Designing a nanobody against the molybdopterin synthase sulfur carrier subunit

The target is the molybdopterin synthase sulfur carrier subunit from Gnathostomata.

Target sequence: HFPRCPGSRDRRDVSVLYFARSAELAGLRCETLSVPREITSLQLWEEIVKVHPRLAVIRDQVVFAVRQEYVLLGDQVLVLQPGDEVAIIPPISGG

Starting nanobody, numbered sequentially along the chain: QLQLVESGGGLVQPGGSLRLSCEASGFVDGIIGDAWYRQAPGKQRELVAFILKNGKTNYADSVKGRFTISRDNAKNTVYLQMNSLRPEDTAIYYCAKLVMRSIYDPYSYWGKGTPVTVSS

Predicted complex (target, then binder):
């Protein structure tokens, strides 16, 4: 848990979840990050890559999930709420 | 169990069109969307398009304006209409069902792929 900067009224603490290759590159499965409340999915990706530069190698493979809704990296605007969970999902084999 | 079968791939000239189909059989709970990925030789699999259960769609920048993802729920089939094809679109195309029973348990079911070759 990291403290928020004083006077940062437009930011939210969100939980970022990593799976499979994204967890390997980030070196952990979950963390809290302070990000702008209203950002595009690409901007959110850029915020996350600032913390974990190795993630850049999978940019073209990942999709976000926010509130159980999948979002592609791009110009789609996200409005984040405190405690929102953001999953960084590379291709994952299932059933 | 859920099975996905792609069809509609083949050889096409630059500027041509193809329509890929992905027919699903069986059921799994927690499906929240459908996607098309592609993988060219020697490259990582990349996301091309997806369509959410609510019908919202998103596309990779490299295909915007040329490709359209759609779904026919009555036929349990997802389509990728590919127009103005280019040699760089050459790849094996895979459909996927995106499953998320919770944000802590995401996974996908994959088809076996259908090859698309764009060349003169």
């Amino acid at each position: 848990h990291f403290p928020r900067c004083p006077g940062s009224r437009d930011r939210r603490d969100v939980s970022v979840l990593y799976f499979a290759r994204s967890a390997e590159l980030a070196g952990l499965r979950c963390e809290t990050l302070s990000v702008p409340r209203e950002i595009t999915s690409l901007q959110l990706w850029e915020e996350i890559v600032k913390v974990h530069p190795r993630l850049a190698v999978i940019r073209d493979q990942v999709v976000f999930a926010v509130r159980q809704e999948y979002v592609l990296l791009g110009d789609q605007v996200l409005v984040l709420q405190p405690g929102d969970e953001v999953a960084i999902i590379p291709p994952i084999s299932g059933g | 169990q859920l099975q996905l079968v792609e069809s509609g791939g083949g050889l096409v000239q630059p500027g041509g069109s193809l329509r890929l189909s992905c027919e699903a059989s069986g059921f799994v709970d927690g499906i929240i969307g459908d996607a098309w990925y592609r993988q060219a030789p020697g490259k990582q699999r990349e996301l091309v398009a997806f369509i959410l259960k609510n019908g919202k769609t998103n596309y990779a920048d490299s295909v915007k304006g040329r490709f359209t993802i759609s779904r026919d729920n009555a036929k349990n089939t997802v389509y990728l209409q590919m127009n103005s094809l280019r040699p760089e679109d050459t790849a094996i195309y895979y459909c996927a069902k995106l499953v998320m029973r919770s944000i802590y348990d995401p996974y996908s079911y994959w088809g076996k792929g259908t090859p698309v070759t764009v060349s003169s």

All structures and binding changes here come from a structure prediction model, not from measurement.

Q: Is changing the binder's L to D at position 98, Y to I at 107 and S to R at 108 deleterious to binding?

A: Yes, it is predicted to be highly deleterious. In the starting design, which remains the template, these CDR3 residues meet target Y70, I92 and G94. The mutant cannot be placed reliably, so contacts do not reveal which substitution is responsible.

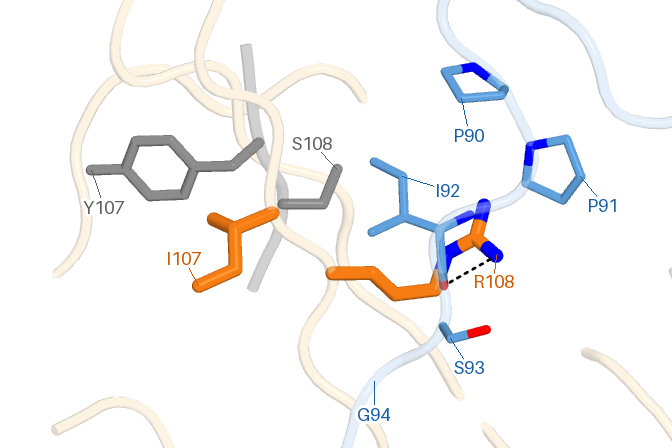
S to R at 108 and Y to I at 107 near target I92 and G94, with old side chains gray, new ones orange and target residues blue. Throughout, dashed lines are the polar contacts of just the one model drawn; the description keeps to bonds found in a majority of the models.

Q: Could you say whether L to S at position 52, V to I at 99 and Y to F at 109 are favourable?

A: Yes, together they are predicted to be favourable, and this mutant becomes the template. In CDR2, S52 gives up leucine's contact with target Y70. In CDR3, I99 still only grazes that ring, and F109 stays against target G95. These contacts do not explain the gain.

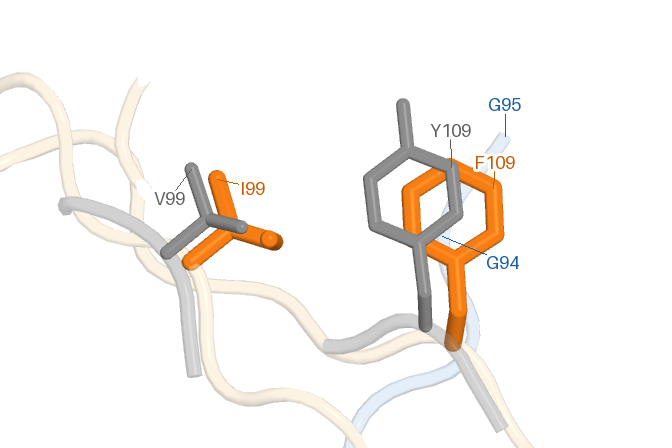
Y to F at 109 and V to I at 99, with target G94 and G95.

Q: Is the mutant with P to N at position 106 likely to gain or lose affinity?

A: It is predicted to lose affinity. The CDR3 proline rests against target F19 and I89, whereas asparagine keeps only I89, probably a poorer match for this hydrophobic patch. Binder Y37 and R45 also lose hydrogen bonds to target Q61.

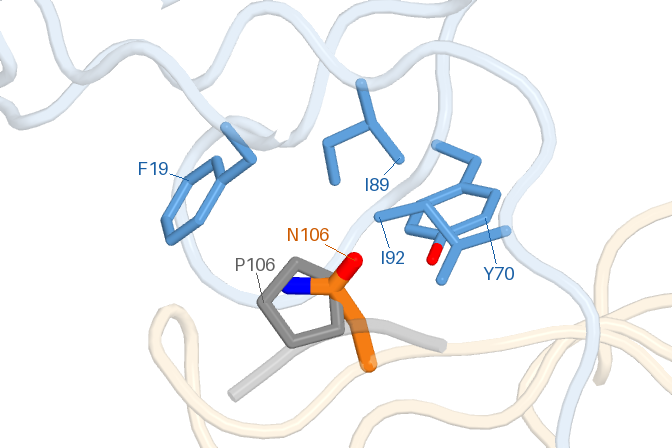
P to N at 106, with target F19 and I89.

Q: What is the expected effect of N to S at position 58?

A: Essentially none is expected, and the template keeps N58. The shorter CDR2 side chain still touches target L72 but loses the hydrogen bond to target Q76, suggesting that this bond contributes little.

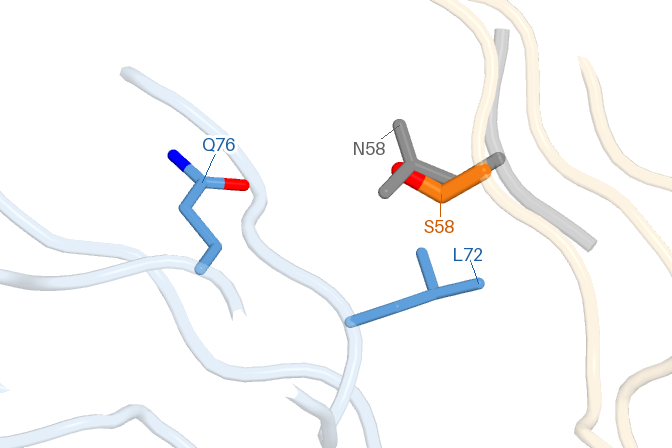
N to S at 58, with target L72 and Q76.

Q: Does changing I to L at positions 32 and 103, with S to I at 108, hurt binding?

A: Yes, it hurts predicted binding. L32 in CDR1 still meets target Y70, and L103 adds target A65 to its neighbours. I108 trades a backbone hydrogen bond with target I92 for packing, while binder Y37 and R45 lose their bonds to target Q61. The lost bonds may outweigh the added packing.

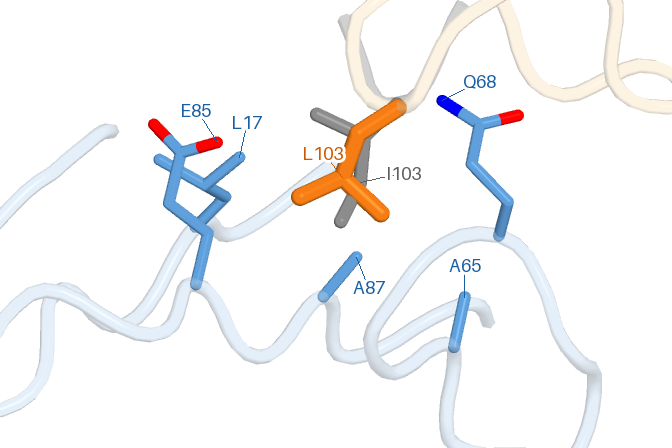
I to L at 103, with target L17, A65, E85 and A87.

Q: Is P to M at position 106 deleterious?

A: Yes, severely so in the prediction. Methionine is hydrophobic and might seem to suit target F19 and I89, yet no dependable complex emerges. Since asparagine also does worse, proline's compact ring or its restraint of the loop may be what matters.

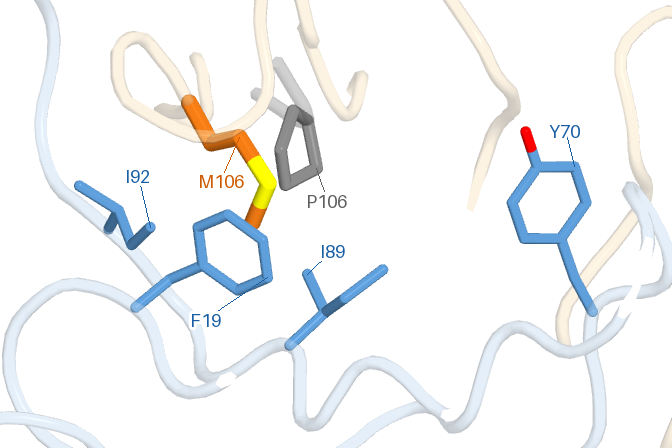
P to M at 106, with target F19 and I89.

Q: Are I to V at position 99, M to F at 100 and Y to L at 107 a favourable combination?

A: No, they are predicted to be unfavourable. V99 loses a faint contact with target Y70, and F100 exchanges that ring for target I89 while keeping A65 and Q68. L107 still meets target G94. Less cover for Y70 is a possible cause, though no substitution is isolated.

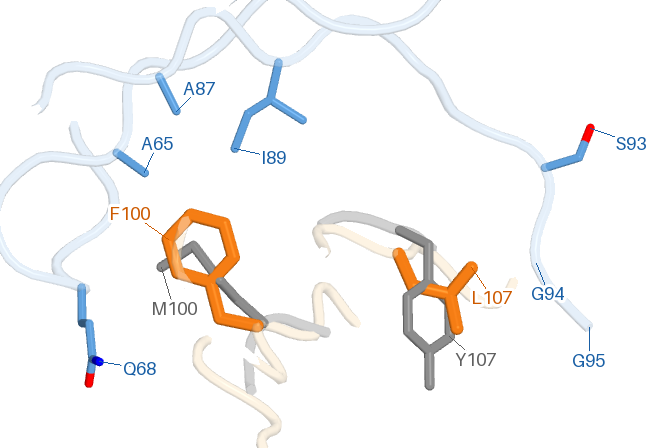
M to F at 100 and Y to L at 107, with target A65, Q68, I89 and G94.

Q: Is L to Y at position 98 likely to raise or lower affinity?

A: Likely neither; predicted affinity holds, and the template keeps L98. Tyrosine retains target Y70 and reaches target I89, but binder M100 loses its contact with Y70. The gain and loss may cancel.

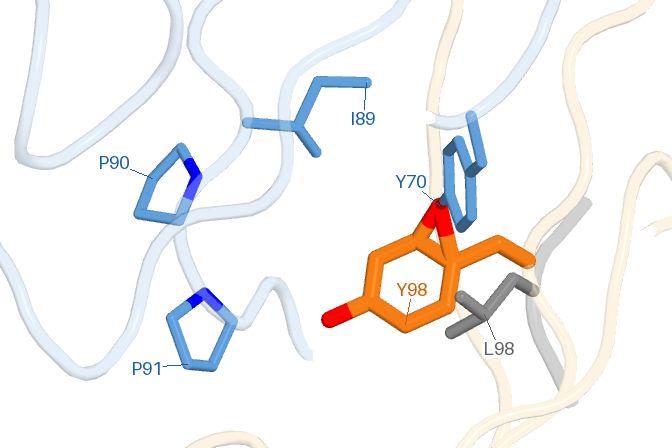
L to Y at 98, with target Y70 and I89.

Q: In short, what is expected from N to Q at position 58, Y to F at 104 and F to I at 109?

A: Binding is expected to stay about the same, so the template stands. Q58 hydrogen bonds to the backbone of target Y70 and L72 in place of the bond to Q76. Lacking a hydroxyl, F104 loses target E85 but keeps L17, and I109 only brushes target G94 and G95. The new bonds may offset these losses.

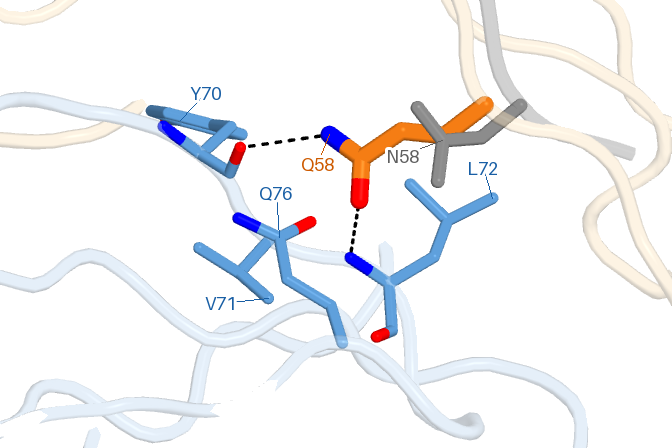
N to Q at 58, with target Y70, L72 and Q76.

Q: Do L to W at position 98, I to L at 99 and R to E at 101 hurt binding?

A: Yes, predicted binding suffers greatly. In the template, L98 leans on target Y70, while I99 and R101 skim target Y70 and Q68, respectively. Added bulk or the reversed charge could disturb CDR3, but the mutant's placement is too uncertain to tell.

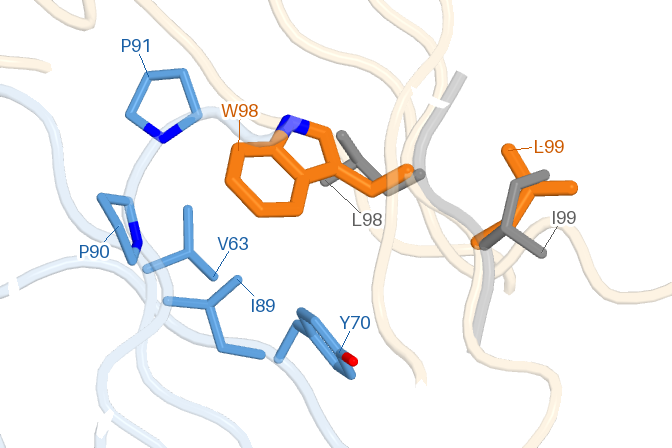
L to W at 98 and I to L at 99, with target Y70 and I89.

Q: Is it deleterious to change L to V at position 98, P to R at 106 and S to Y at 108?

A: Yes, the predicted loss is large, with no trustworthy bound arrangement. The original residues engage target Y70, F19, I89 and the backbone of I92 and G94. Removing the proline is a plausible cause, given the single substitutions there, though the others may contribute.

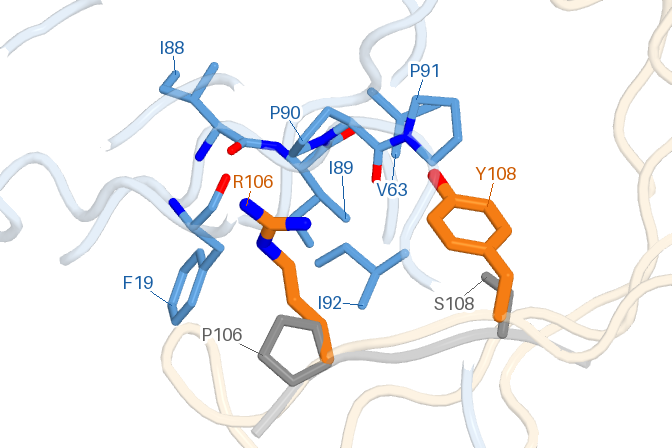
S to Y at 108 and P to R at 106, overlaid on the template's pose, with target F19, I89 and I92.

Q: Would I to M at position 32, N to M at 58 and M to I at 100 be favourable?

A: They are predicted to be neutral and are not kept. M32 adds target Q68, M58 swaps the bond to target Q76 for contact with V71, and binder I99 gains a backbone hydrogen bond to target Y70. However, the branched I100 loses target A65 and Q68, perhaps evening the balance.

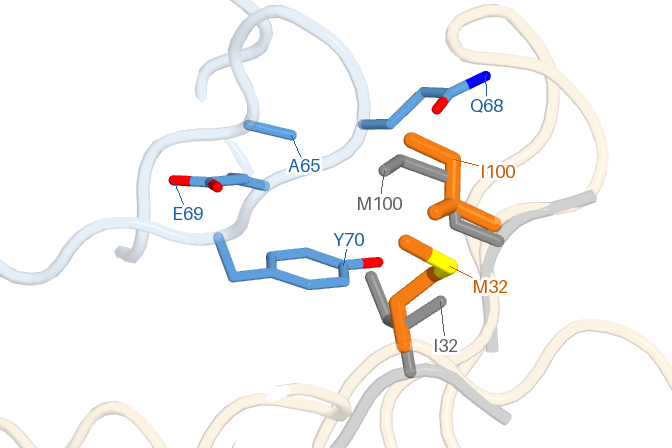
M to I at 100 and I to M at 32, with target A65, Q68 and Y70.

Q: Does the mutant with N to P at position 58, Y to R at 59 and L to T at 98 gain or lose affinity?

A: It is predicted to lose affinity. P58 drops the bond to target Q76, R59 remains at the margin of target L72, and T98 hydrogen bonds to target Y70 where leucine made nonpolar contact. The binder shifts, gaining contacts with target Q68, E69 and V71 but losing others with Q61, L72 and A65. With so much moving, the cause is unclear.

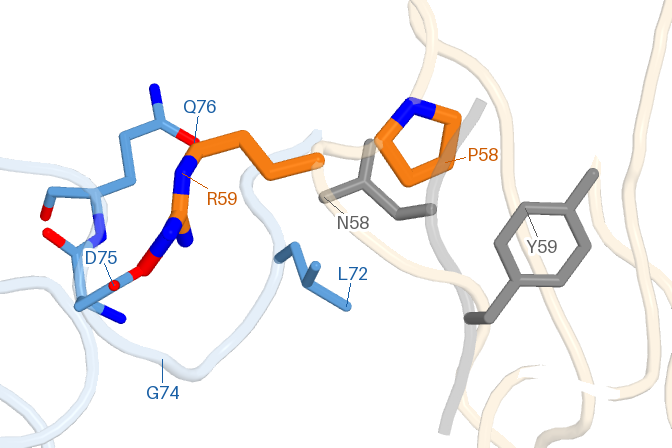
N to P at 58 and Y to R at 59, with target L72 and Q76.

Q: What effect is expected from F to N at position 50?

A: It is expected to enhance binding, and this mutant becomes the template. The smaller CDR2 residue still meets target Y70 and L72. Binder L98 now reaches target I89 and binder P106 reaches target I92, while binder L47, M100 and S108 lose their respective links to target L72, Y70 and I92. The gain may come from this resettling, since position 50's own contacts do not explain it.

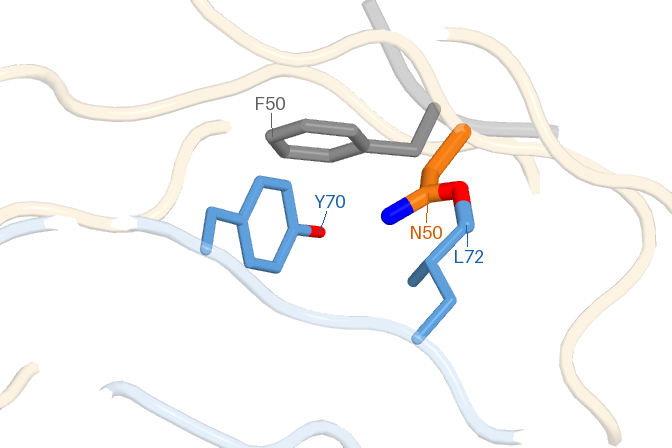
F to N at 50, with target Y70 and L72.

Q: Does changing I to R at position 32, N to F at 50 and T to A at 57 hurt binding?

A: No, it greatly helps predicted binding, and all three substitutions enter the template. Where I32 only grazed the target, the long arginine lies against Y70 and hydrogen bonds to the backbone of Q68. The restored F50 meets target Y70 and L72, and A57 has no lasting contact. Binder E46 and L47 gain contact with target D60 and L72, and the binder's I99 backbone bonds to Y70, although binder Y37 and L98 lose links to target Q61 and I89. R32 looks the likeliest contributor, but it is not tested alone.

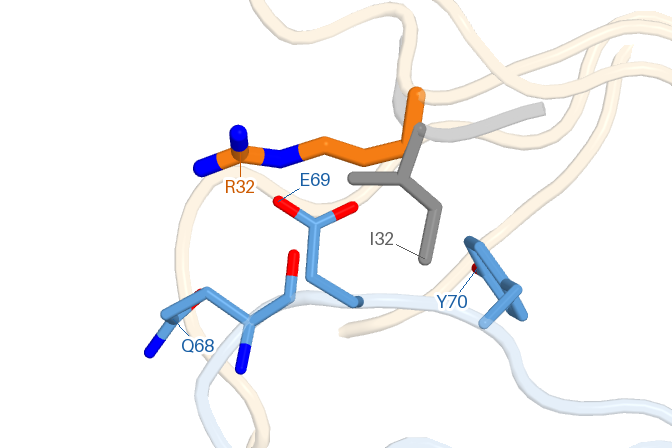
I to R at 32, with target Q68, E69 and Y70.

Q: Are I to S at position 103, Y to R at 104 and Y to T at 107 deleterious?

A: Yes, they are predicted to be deleterious. S103 hydrogen bonds to target E85 and R104 forms a salt bridge with it, but serine gives up isoleucine's contacts with target L17, A65 and A87. T107 only skims target G94, and binder M100 loses target E69. The polar pairings apparently cannot replace the lost packing.

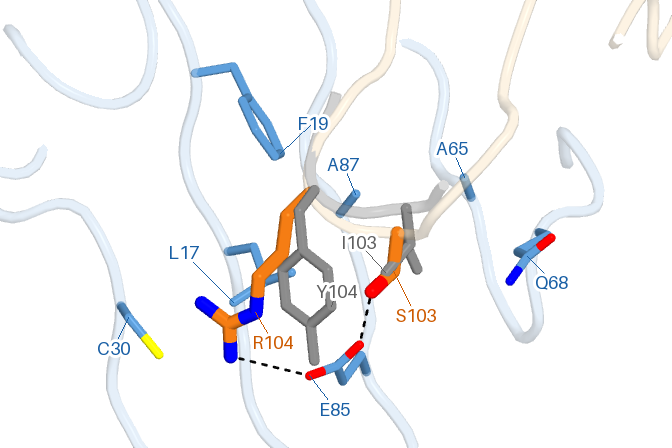
I to S at 103 and Y to R at 104, with target L17, A65, E85 and A87.

Q: Is affinity likely to rise or fall with F to I at position 50, Y to W at 59 and L to T at 98?

A: It is predicted to fall sharply. I50 adds target V71, W59 stays peripheral, and T98 hydrogen bonds to target Y70. Despite new framework contacts with target Q61 and V63, binder R32 loses both Q68 and Y70 on the target, and binder E46 no longer rests on target D60. Dislodging the arginine may account for much of the fall.

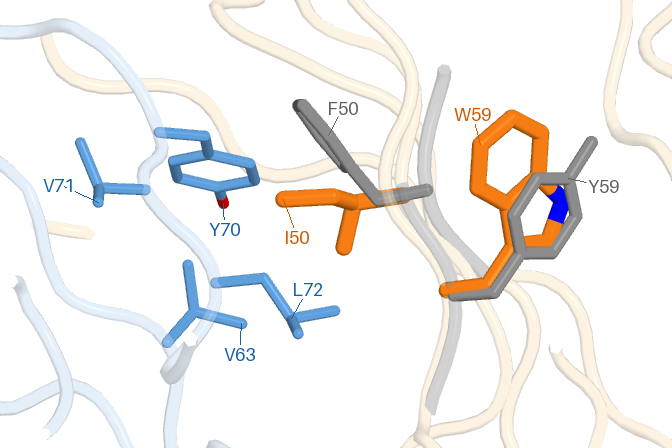
F to I at 50 and Y to W at 59, with target Y70, V71 and L72.

The best design overall is predicted to bind far better than the start. It carries I to R at position 32, L to S at 52, T to A at 57, V to I at 99 and Y to F at 109.

Final sequence: QLQLVESGGGLVQPGGSLRLSCEASGFVDGIRGDAWYRQAPGKQRELVAFISKNGKANYADSVKGRFTISRDNAKNTVYLQMNSLRPEDTAIYYCAKLIMRSIYDPYSFWGKGTPVTVSS

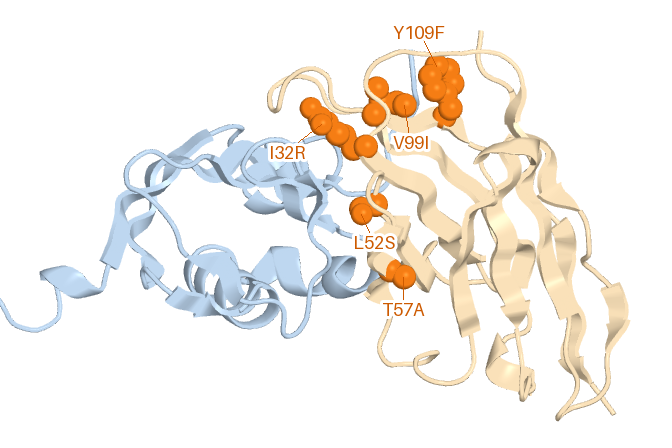
The whole final complex, with the target pale blue, the binder pale orange and side chains that differ from the start as orange spheres.

The predictions favour a binder that surrounds target Y70, here with R32, F50, L98, M100 and the backbone of I99. Arginine appears to suit position 32 because it also reaches the backbone of target Q68. Position 50 accepts asparagine as well as phenylalanine, 98 accepts tyrosine as well as leucine, and 58 tolerates several side chains.

Along CDR3, they favour proline at 106 against target F19 and I89, a hydrophobic residue at 103 against target L17, A65 and A87, and an aromatic ring at 104 beside target L17. Binder Y37, Y107, S108 and W110 hold the target's tail from P91 to G94, while framework residues 44 to 47 meet target D60 and Q61. These framework positions are never varied, so their preferences are unknown.

The predictions most clearly disfavour replacing P106. On the weaker evidence of combined substitutions, they also disfavour small or polar residues at 98, bulky ones at 108, and trading the packing at 103 for polar contacts.